The target was antibiotic biosynthesis monooxygenase from Hahella, possibly a single domain of it.

Target sequence: MIRIIIERYVDNSLEEHYETAAKRILQGAVQAPGFISGESLRDMQDSTHRVLLSTWATVQHWQQWHSSPQRHALMAELAPMLEREEKVTLLDHYD

Starting nanobody, numbered sequentially along the chain: QVQLQESGGGLVQAGGSLRLSCAASGTDISLYNMGWYRQAPGKQREWVAGISRGGDTAYADFVKGRFTISRDNAKNTVFLQMNSLKPEDTAVYYCNRIGRSRRRPPFPWGKGTQVTVSS

The predicted pose of the binder on its target:
């Protein structure tokens, strides 16, 4: 199992629009092969900073979802709302 | 010293059209996702439309289907075509980069351009 951290920066004035579009992307991920869990989080010290944590069976399952035509189409709706490109961090267990 | 200059507003009857322009100086807007915002008297500034560096567009529900955002990076300019205008669209319109963070604040706001839609 691997962990995925996605970080995005969104203007406070777009909060509701962002949350609607981001929910559609998460709903797509829930149906993707190898998806295990996900949660959408806000930074308590910076309301513009949004974090998605997810768990996937393998790196390949994540890469298949991340590069999928479905995800690209959903991200096209989200991208105009972001201050900059999302940052994706792939994590493995060290124990 | 980034400066944003909005223009193209005016008085128009309901159902009419206006085209807003936002000329930027002191920065290269091709580096940023850009947006239009509006502020009516006594209300907070609200997002209207956004355009990514790659040209993808998104719109607030209250303007979807009526407004079109575009950019001309060679002219360092962002546009908002507004069709089927309603009295509820009456506001001062502003452009800026999308998003605000501690490390990448928005540009200094321009004066905006007044749009007034009569019934």
């Amino acid at each position: 199992m691997i962990r995925i951290i996605i970080e995005r920066y969104v203007d406070n004035s777009l909060e509701e629009h962002y949350e609607t579009a981001a929910k559609r992307i998460l709903q797509g991920a829930v149906q993707a092969p190898g998806f295990i869990s996900g949660e959408s989080l806000r930074d308590m010290q910076d309301s513009t900073h949004r974090v998605l944590l997810s768990t996937w069976a393998t790196v390949q399952h994540w890469q298949q979802w991340h590069s999928s035509p479905q995800r690209h189409a959903l991200m096209a709706e989200l991208a105009p709302m972001l201050e900059r490109e999302e940052k994706v961090t792939l994590l493995d267990h060290y124990d | 010293q980034v400066q944003l200059q909005e223009s193209g507003g005016g008085l128009v009857q309901a159902g009419g059209s206006l085209r807003l322009s936002c000329a930027a100086s002191g920065t290269d807007i091709s580096l940023y996702n850009m947006g239009w915002y509006r502020q009516a008297p006594g209300k907070q500034r609200e997002w209207v439309a956004g355009i990514s560096r790659g040209g993808d567009t998104a719109y607030a529900d209250f303007v979807k289907g009526r407004f079109t955002i575009s950019r001309d990076n060679a002219k360092n300019t962002v546009f908002l075509q507004m069709n089927s205008l309603k009295p509820e669209d009456t506001a001062v319109y502003y452009c800026n980069r999308i998003g605000r963070s501690r490390r990448r604040p928005p540009f200094p706001w321009g004066k905006g351009t007044q749009v007034t839609v009569s019934s």

All structures and binding outcomes were predicted from modelled complexes, and none was measured.

## Round 1: positions 50 and 97

The starting nanobody, the first baseline, received p.Gly50Val + p.Arg97Lys. Gly50 in CDR2 grazed the target's Pro80, while Arg97 in CDR3 formed a salt bridge with the target's Glu83. The predicted interface was much less stable, and no reliable pose emerged. Valine may have crowded Pro80, or lysine may have lacked arginine's reach.

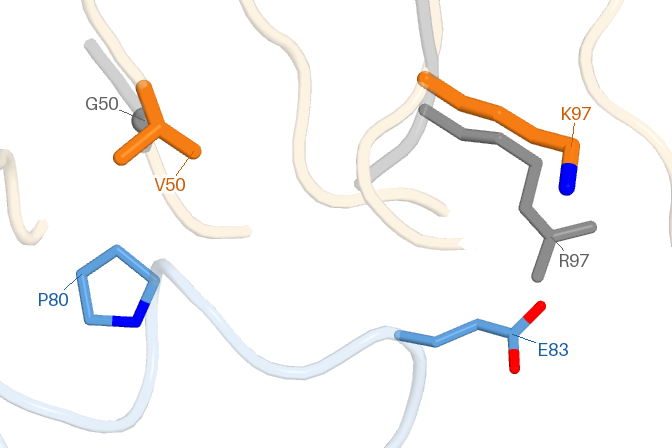
Close-up of p.Gly50Val + p.Arg97Lys, with old side chains in gray, new ones in orange and the target's Pro80 and Glu83 in blue. In every panel, a dashed line is a polar contact in that particular model; the text follows the consensus of the predictions, so the two can differ.

## Round 2: positions 58 and 59

Both mutations in p.Ala58Trp + p.Tyr59Arg lay in CDR2, where Ala58 rested against the target's Pro80 and Tyr59 made no persistent contact. The variant was predicted to bind far worse and could not be placed with confidence. Tryptophan was perhaps too large for alanine's space, although Arg59 may have contributed.

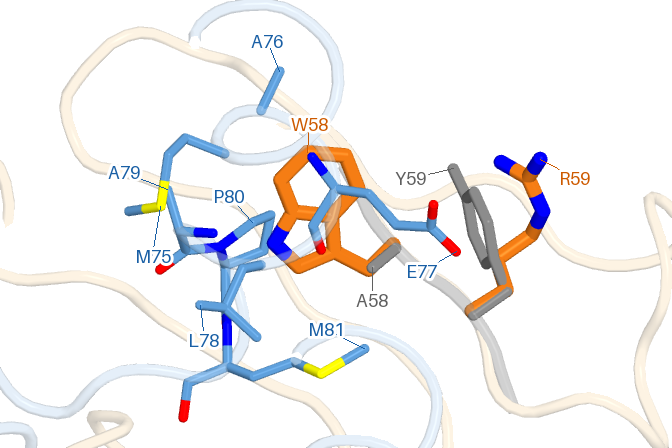
The p.Ala58Trp + p.Tyr59Arg variant laid onto the earlier pose, beside target residues Met75 to Met81.

## Round 3: positions 97 and 104

In p.Arg97Thr + p.Arg104Met, two CDR3 arginines were replaced. Both formed salt bridges with the target's Glu83, and Arg104 also lay against that residue and the like-charged Arg84. The mutations probably left the binder holding less tightly, according to the prediction. With the pose uncertain, lost attraction to Glu83 was only a tentative explanation.

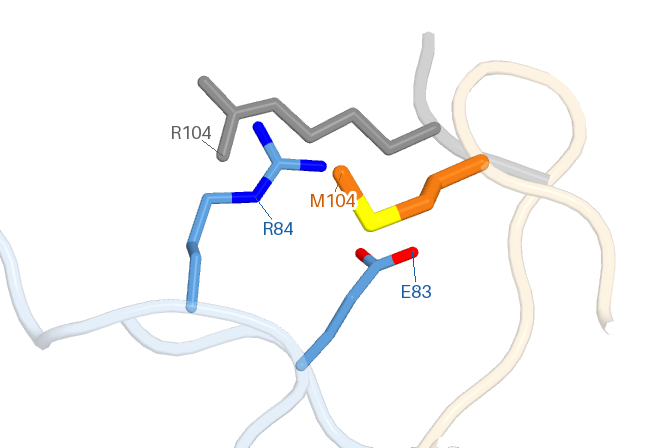
Close-up of p.Arg104Met with the target's Glu83 and Arg84.

## Round 4: positions 100 and 101

The pair p.Arg100Phe + p.Ser101Tyr placed aromatic rings in CDR3. Arg100 had brushed the target's Thr48 and Glu83, and Ser101 only Glu83. This set was predicted to underperform the baseline, and it gave no dependable pose. Bulky rings may have suited this polar, charged surface poorly.

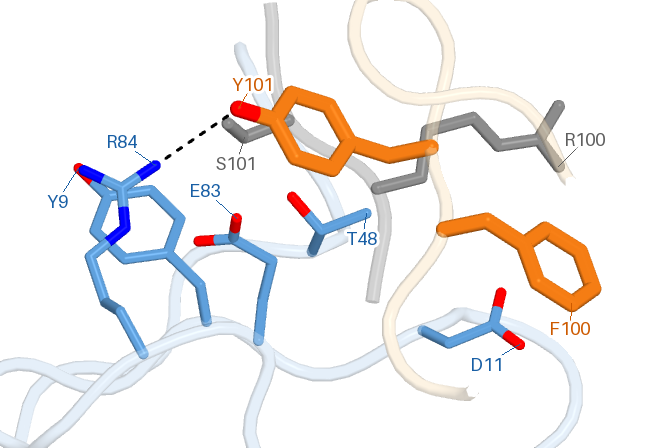
Close-up of p.Arg100Phe + p.Ser101Tyr with the target's Tyr9, Asp11, Thr48, Glu83 and Arg84.

## Round 5: positions 98 and 100

Next came p.Ile98Phe + p.Arg100Gly in CDR3, where Ile98 packed against the target's Met81 and Arg100 lightly touched Thr48 and Glu83. The modelled interface was much less stable, with no settled geometry. Phenylalanine kept the hydrophobic character but may have had the wrong shape, while glycine could have loosened the loop.

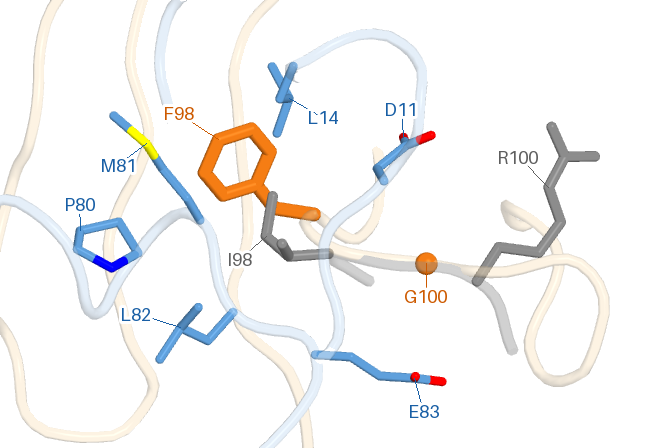
Close-up of p.Ile98Phe + p.Arg100Gly with the target's Asp11, Leu14 and Pro80 to Glu83.

## Round 6: positions 100 and 101

With p.Arg100Asn + p.Ser101Glu, the binder exchanged two residues that only skimmed the target's Glu83 and, for Arg100, Thr48. The variant was predicted to bind better and became the baseline.

Asn100 hydrogen-bonded to the target's Thr48 and lay against both Thr48 and Glu83. Its short amide plausibly fitted where the long arginine had found little purchase. Glu101 sat near the target's Asp11, a like-charge pairing that did not explain the gain, and neither mutation was tested alone.

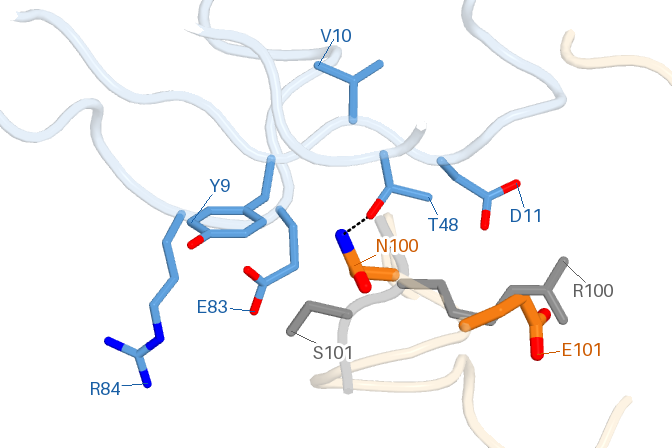
Close-up of p.Arg100Asn + p.Ser101Glu with the target's Tyr9 to Asp11, Thr48, Glu83 and Arg84.

## Round 7: positions 99 and 101

The CDR3 mutations p.Gly99Lys + p.Glu101Gly replaced a glycine that grazed the target's Asp11 and Glu83, and the glutamate near Asp11. They left the binder with a far weaker predicted hold and no credible pose. Although the charge changes looked suited to these acidic neighbours, the loop may have needed glycine's small size or backbone freedom at 99.

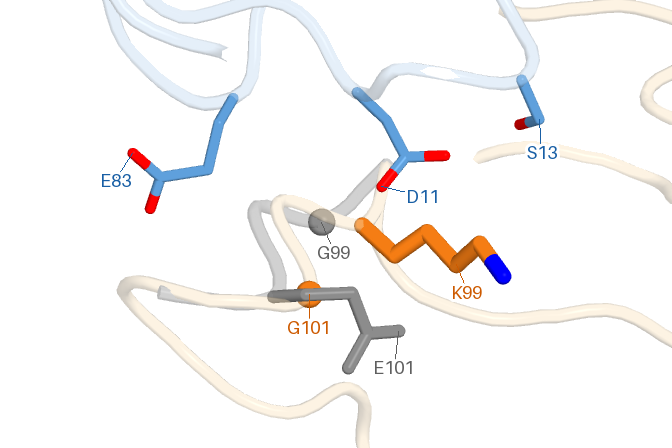
Close-up of p.Gly99Lys + p.Glu101Gly with the target's Asp11, Ser13 and Glu83.

## Round 8: positions 97 and 99

The set p.Arg97Tyr + p.Gly99Asp also lay in CDR3. Arg97 no longer had a steady partner in this baseline, and Gly99 lay at the edge of the target's Asp11 and Glu83. The set fell far below the baseline in the prediction, and its placement was unresolved. Because replacements of either charge at 99 had accompanied large losses, crowding or backbone strain seemed likelier than repulsion alone, though Tyr97 could also have interfered.

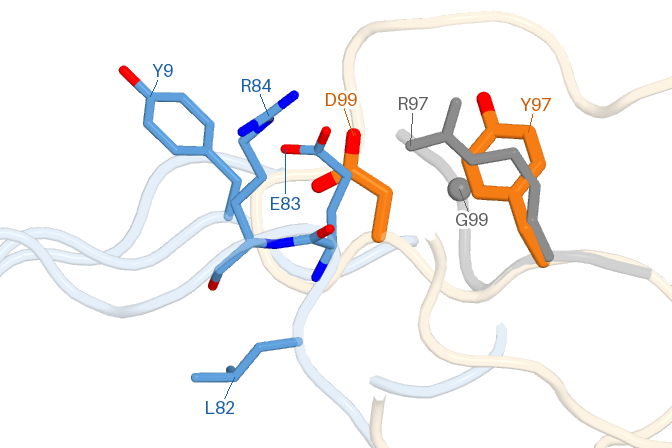
The p.Arg97Tyr + p.Gly99Asp variant laid onto the earlier pose, with the target's Tyr9 and Leu82 to Arg84.

## Round 9: positions 53 and 98

The pair p.Arg53Tyr + p.Ile98Phe spanned CDR2 and CDR3. Arg53, originally salt-bridged to the target's Glu85, now made no lasting contact, while Ile98 still met Met81. The computed interface was much less stable and lacked a reliable pose. Phe98 had now appeared in two large losses, which suggested, without isolating it, that the ring fitted poorly.

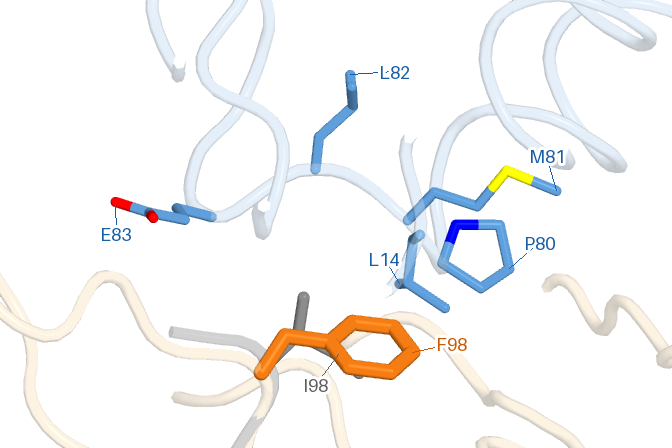
Close-up of p.Ile98Phe with the target's Leu14 and Pro80 to Glu83.

## Round 10: positions 100 and 101

In p.Asn100Gly + p.Glu101Ser, CDR3 gave up the asparagine that contacted the target's Thr48 and Glu83, and the glutamate beside Asp11. The variant was expected to bind about equally well, and the baseline was retained.

Gly100 hydrogen-bonded to Thr48 through its backbone, while Ser101 lay against the target's Tyr9 and hydrogen-bonded to Arg84. The binder's Gly99 also gained a backbone-to-backbone hydrogen bond with Asp11. These contacts apparently compensated for those lost, and the tolerance of Gly100 cast further suspicion on Phe98 in round 5.

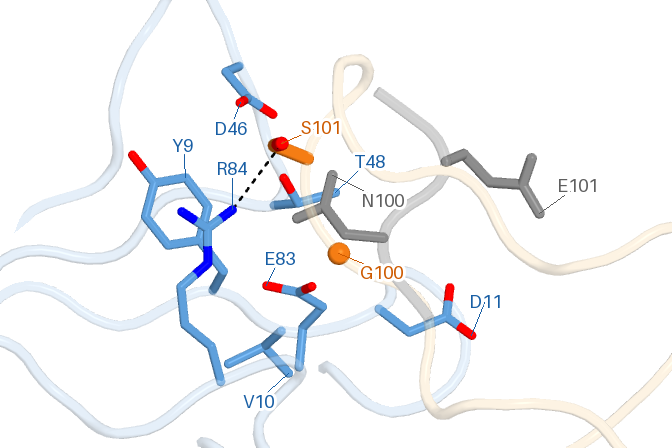
Close-up of p.Asn100Gly + p.Glu101Ser with the target's Tyr9 to Asp11, Asp46, Thr48, Glu83 and Arg84.

## Round 11: positions 58 and 101

The mutations p.Ala58Leu + p.Glu101Ser altered the CDR2 alanine resting on the target's Pro80 and the CDR3 glutamate near Asp11. The binder was predicted to hold far less tightly, and no trustworthy pose was found. Ser101 had been tolerated beside Gly100, so leucine was the likelier cause, consistent with limited room at 58.

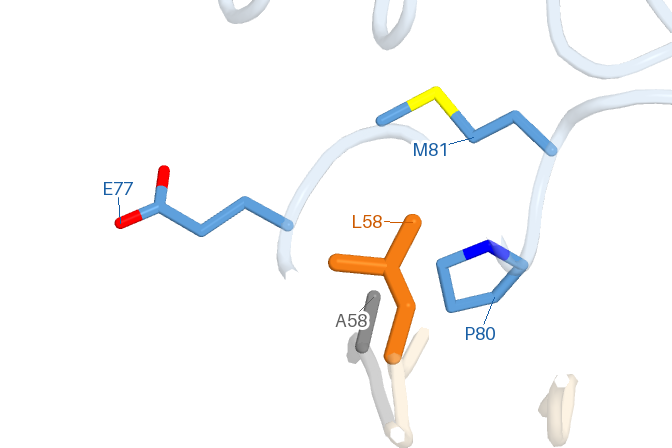
Close-up of p.Ala58Leu with the target's Glu77, Pro80 and Met81.

## Round 12: positions 33 and 97

The set p.Asn33Trp + p.Arg97Asn reached into CDR1, where Asn33 hydrogen-bonded to the target backbone at Ala79 and Leu82. Arg97 had no steady contact. The set was predicted to underperform the baseline badly, and its pose remained uncertain. Tryptophan could hardly reproduce the geometry of a small amide, although Asn97 may have shared responsibility.

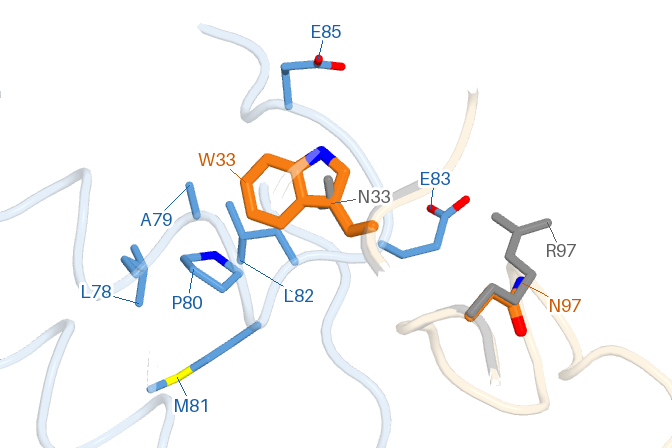
The p.Asn33Trp + p.Arg97Asn variant laid onto the earlier pose, with the target's Leu78 to Glu83 and Glu85.

## Round 13: positions 97 and 104

With p.Arg97Ile + p.Arg104Ala, CDR3 lost the unpartnered Arg97 as well as Arg104, which lay against the target's Glu83 and formed a salt bridge with it. The predicted interface was much more stable, and the variant became the baseline.

Neither new residue contacted the target consistently. Instead, the binder's Asn100 gained a backbone hydrogen bond to the target's Asp11, and Glu101 settled against Asn12 and hydrogen-bonded to its backbone. The benefit therefore seemed indirect, perhaps a reshaping of CDR3. Lost attraction to Glu83 now looked insufficient to explain round 3, where threonine and methionine may have shaped the loop differently.

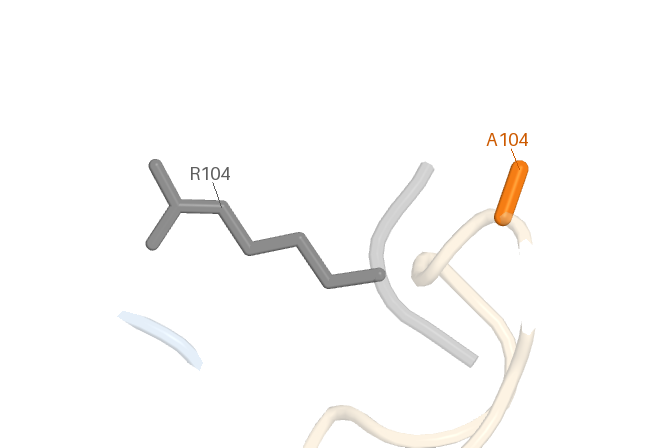
Close-up of p.Arg104Ala, with the old binder laid onto the new pose and no target residue near enough to be drawn.

## Round 14: positions 51 and 104

The pair p.Ile51Ala + p.Ala104Arg shortened a CDR2 residue that grazed the target's Pro80 and restored arginine where Ala104 had no steady contact. The variant was predicted to bind better and was carried forward as the baseline.

Ala51 still only brushed Pro80, and Arg104 did not recover its salt bridge. Elsewhere in the binder, Ile98 gained contact with the target's Leu82 and Glu101 gained a backbone hydrogen bond to Asp11, while Arg102 stopped packing against Glu83. Contacts at the mutated sites did not explain the improvement. Since Ala104 proved dispensable, Ile97 seemed the likelier source of the preceding gain.

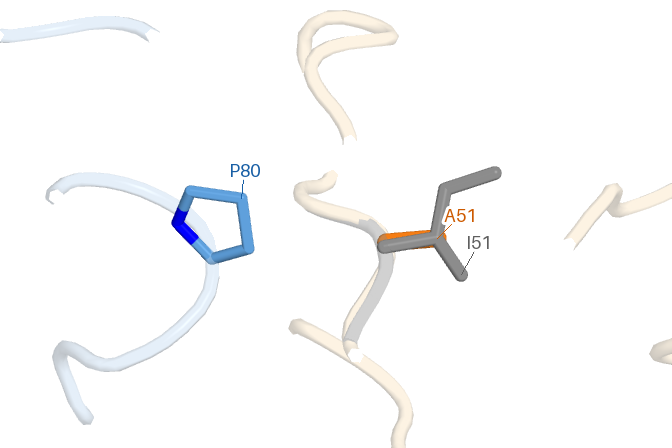
Close-up of p.Ile51Ala with the target's Pro80.

## Round 15: positions 98 and 101

The mutations p.Ile98Leu + p.Glu101Asn changed two well-connected CDR3 residues. Ile98 nestled against the target's Leu14, Met81 and Leu82. Glu101, despite the like charge of Asp11, lay against Asp11 and Asn12 and hydrogen-bonded along Asp11 to Ser13. The mutations left predicted binding far weaker, without a dependable pose. Leucine's different branching may have spoiled the hydrophobic fit, or asparagine may have been too short to maintain the hydrogen bonds.

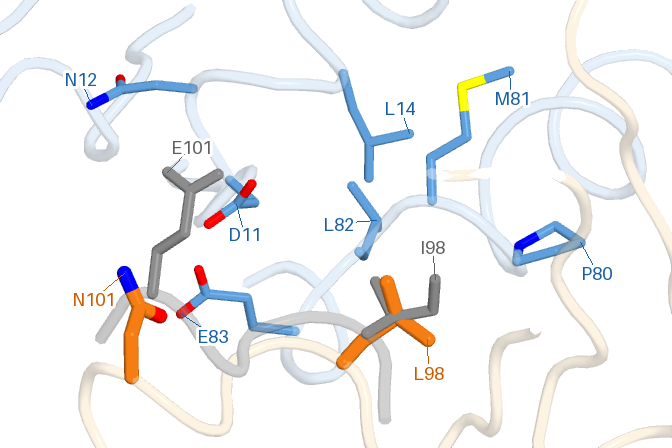
Close-up of p.Ile98Leu + p.Glu101Asn with the target's Asp11, Asn12, Leu14 and Pro80 to Glu83.

## Round 16: positions 56 and 101

In p.Asp56Asn + p.Glu101Ser, two negative charges were removed. Asp56 in CDR2 lay against the target's Ala76 and Pro80, and Glu101 engaged Asp11 to Ser13. The set ranked far below the baseline in the prediction.

Asn56 kept the same contacts, but Ser101 made only a hydrogen bond to Asp11, and the binder's Ile98 lost contact with Leu14 and Leu82. This pointed towards position 101, though it was not isolated. Serine had been acceptable in round 10, before glutamate acquired its hydrogen bonds, but now apparently could not replace them.

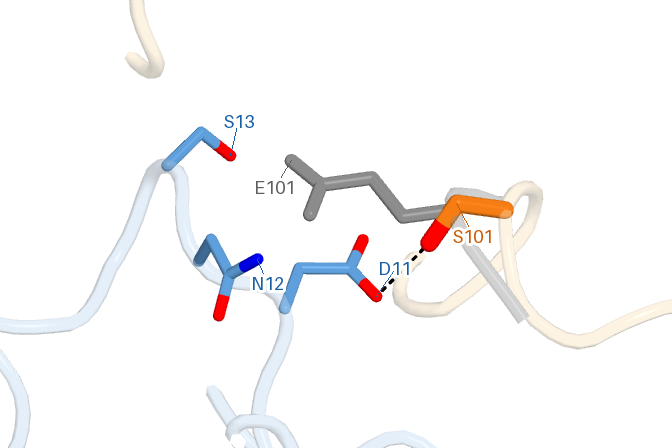
Close-up of p.Glu101Ser with the target's Asp11, Asn12 and Ser13.

## Round 17: positions 57 and 102

The pair p.Thr57Ile + p.Arg102Tyr spanned CDR2 and CDR3. Thr57 skimmed the target's Ala76 and Pro80. Arg102 formed a salt bridge with the target's Asp46, hydrogen-bonded to Thr48 and lay against Tyr9 and Thr48, near the like-charged Arg84. The modelled interface was much less stable, and no convincing pose emerged. Tyrosine's inability to form the salt bridge was a plausible cause, although Ile57 could not be excluded.

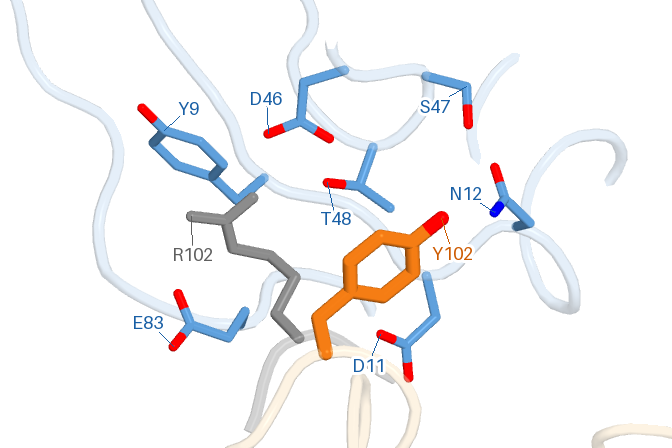
The p.Arg102Tyr variant laid onto the earlier pose, with the target's Tyr9, Asp11, Asn12, Asp46 to Thr48 and Glu83.

## What the target favored

The best design came from round 14 and carried p.Ile51Ala + p.Arg97Ile + p.Arg100Asn + p.Ser101Glu. It was predicted to bind far better than the starting nanobody, with a confidently modelled interface.

Final sequence: QVQLQESGGGLVQAGGSLRLSCAASGTDISLYNMGWYRQAPGKQREWVAGASRGGDTAYADFVKGRFTISRDNAKNTVFLQMNSLKPEDTAVYYCNIIGNERRRPPFPWGKGTQVTVSS

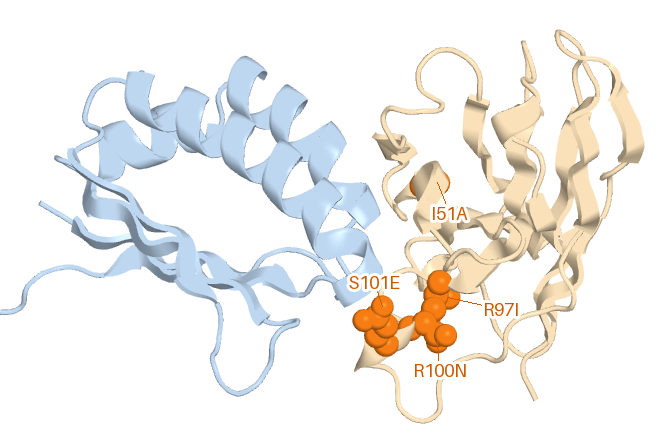
The whole final complex, with the target in pale blue, the binder in pale orange and side chains differing from the start as orange spheres.

The predictions favored compact binder residues around the target's Ala76 to Pro80, namely Ser52, Asp56 and Ala58, with the amide of Asn33 bonding to the backbone of Ala79 and Leu82. Hydrophobic side chains covered the target's Leu14 and Met81: the framework residue Trp47, which also met His17, and Ile98, which also reached Leu82. Trp47 and Ser52 were never varied.

On the polar side, the predictions favored a CDR3 that presented the backbone of Gly99, Asn100 and Glu101 to the target's Asp11, with a long hydrogen-bonding side chain at 101 for Asn12 and Ser13 and a positive Arg102 for Asp46. Ile97 and Ala51 accompanied gains despite little or no direct contact, and the original salt bridges to Glu83 and Glu85 were dispensable.

Added bulk at binder positions 33, 50, 58 and 99, aromatic rings at 100 to 102, replacement of Ile98 and shortening of a fully engaged Glu101 were all disfavored in the predictions, with the caveat that every mutation was tested as part of a pair.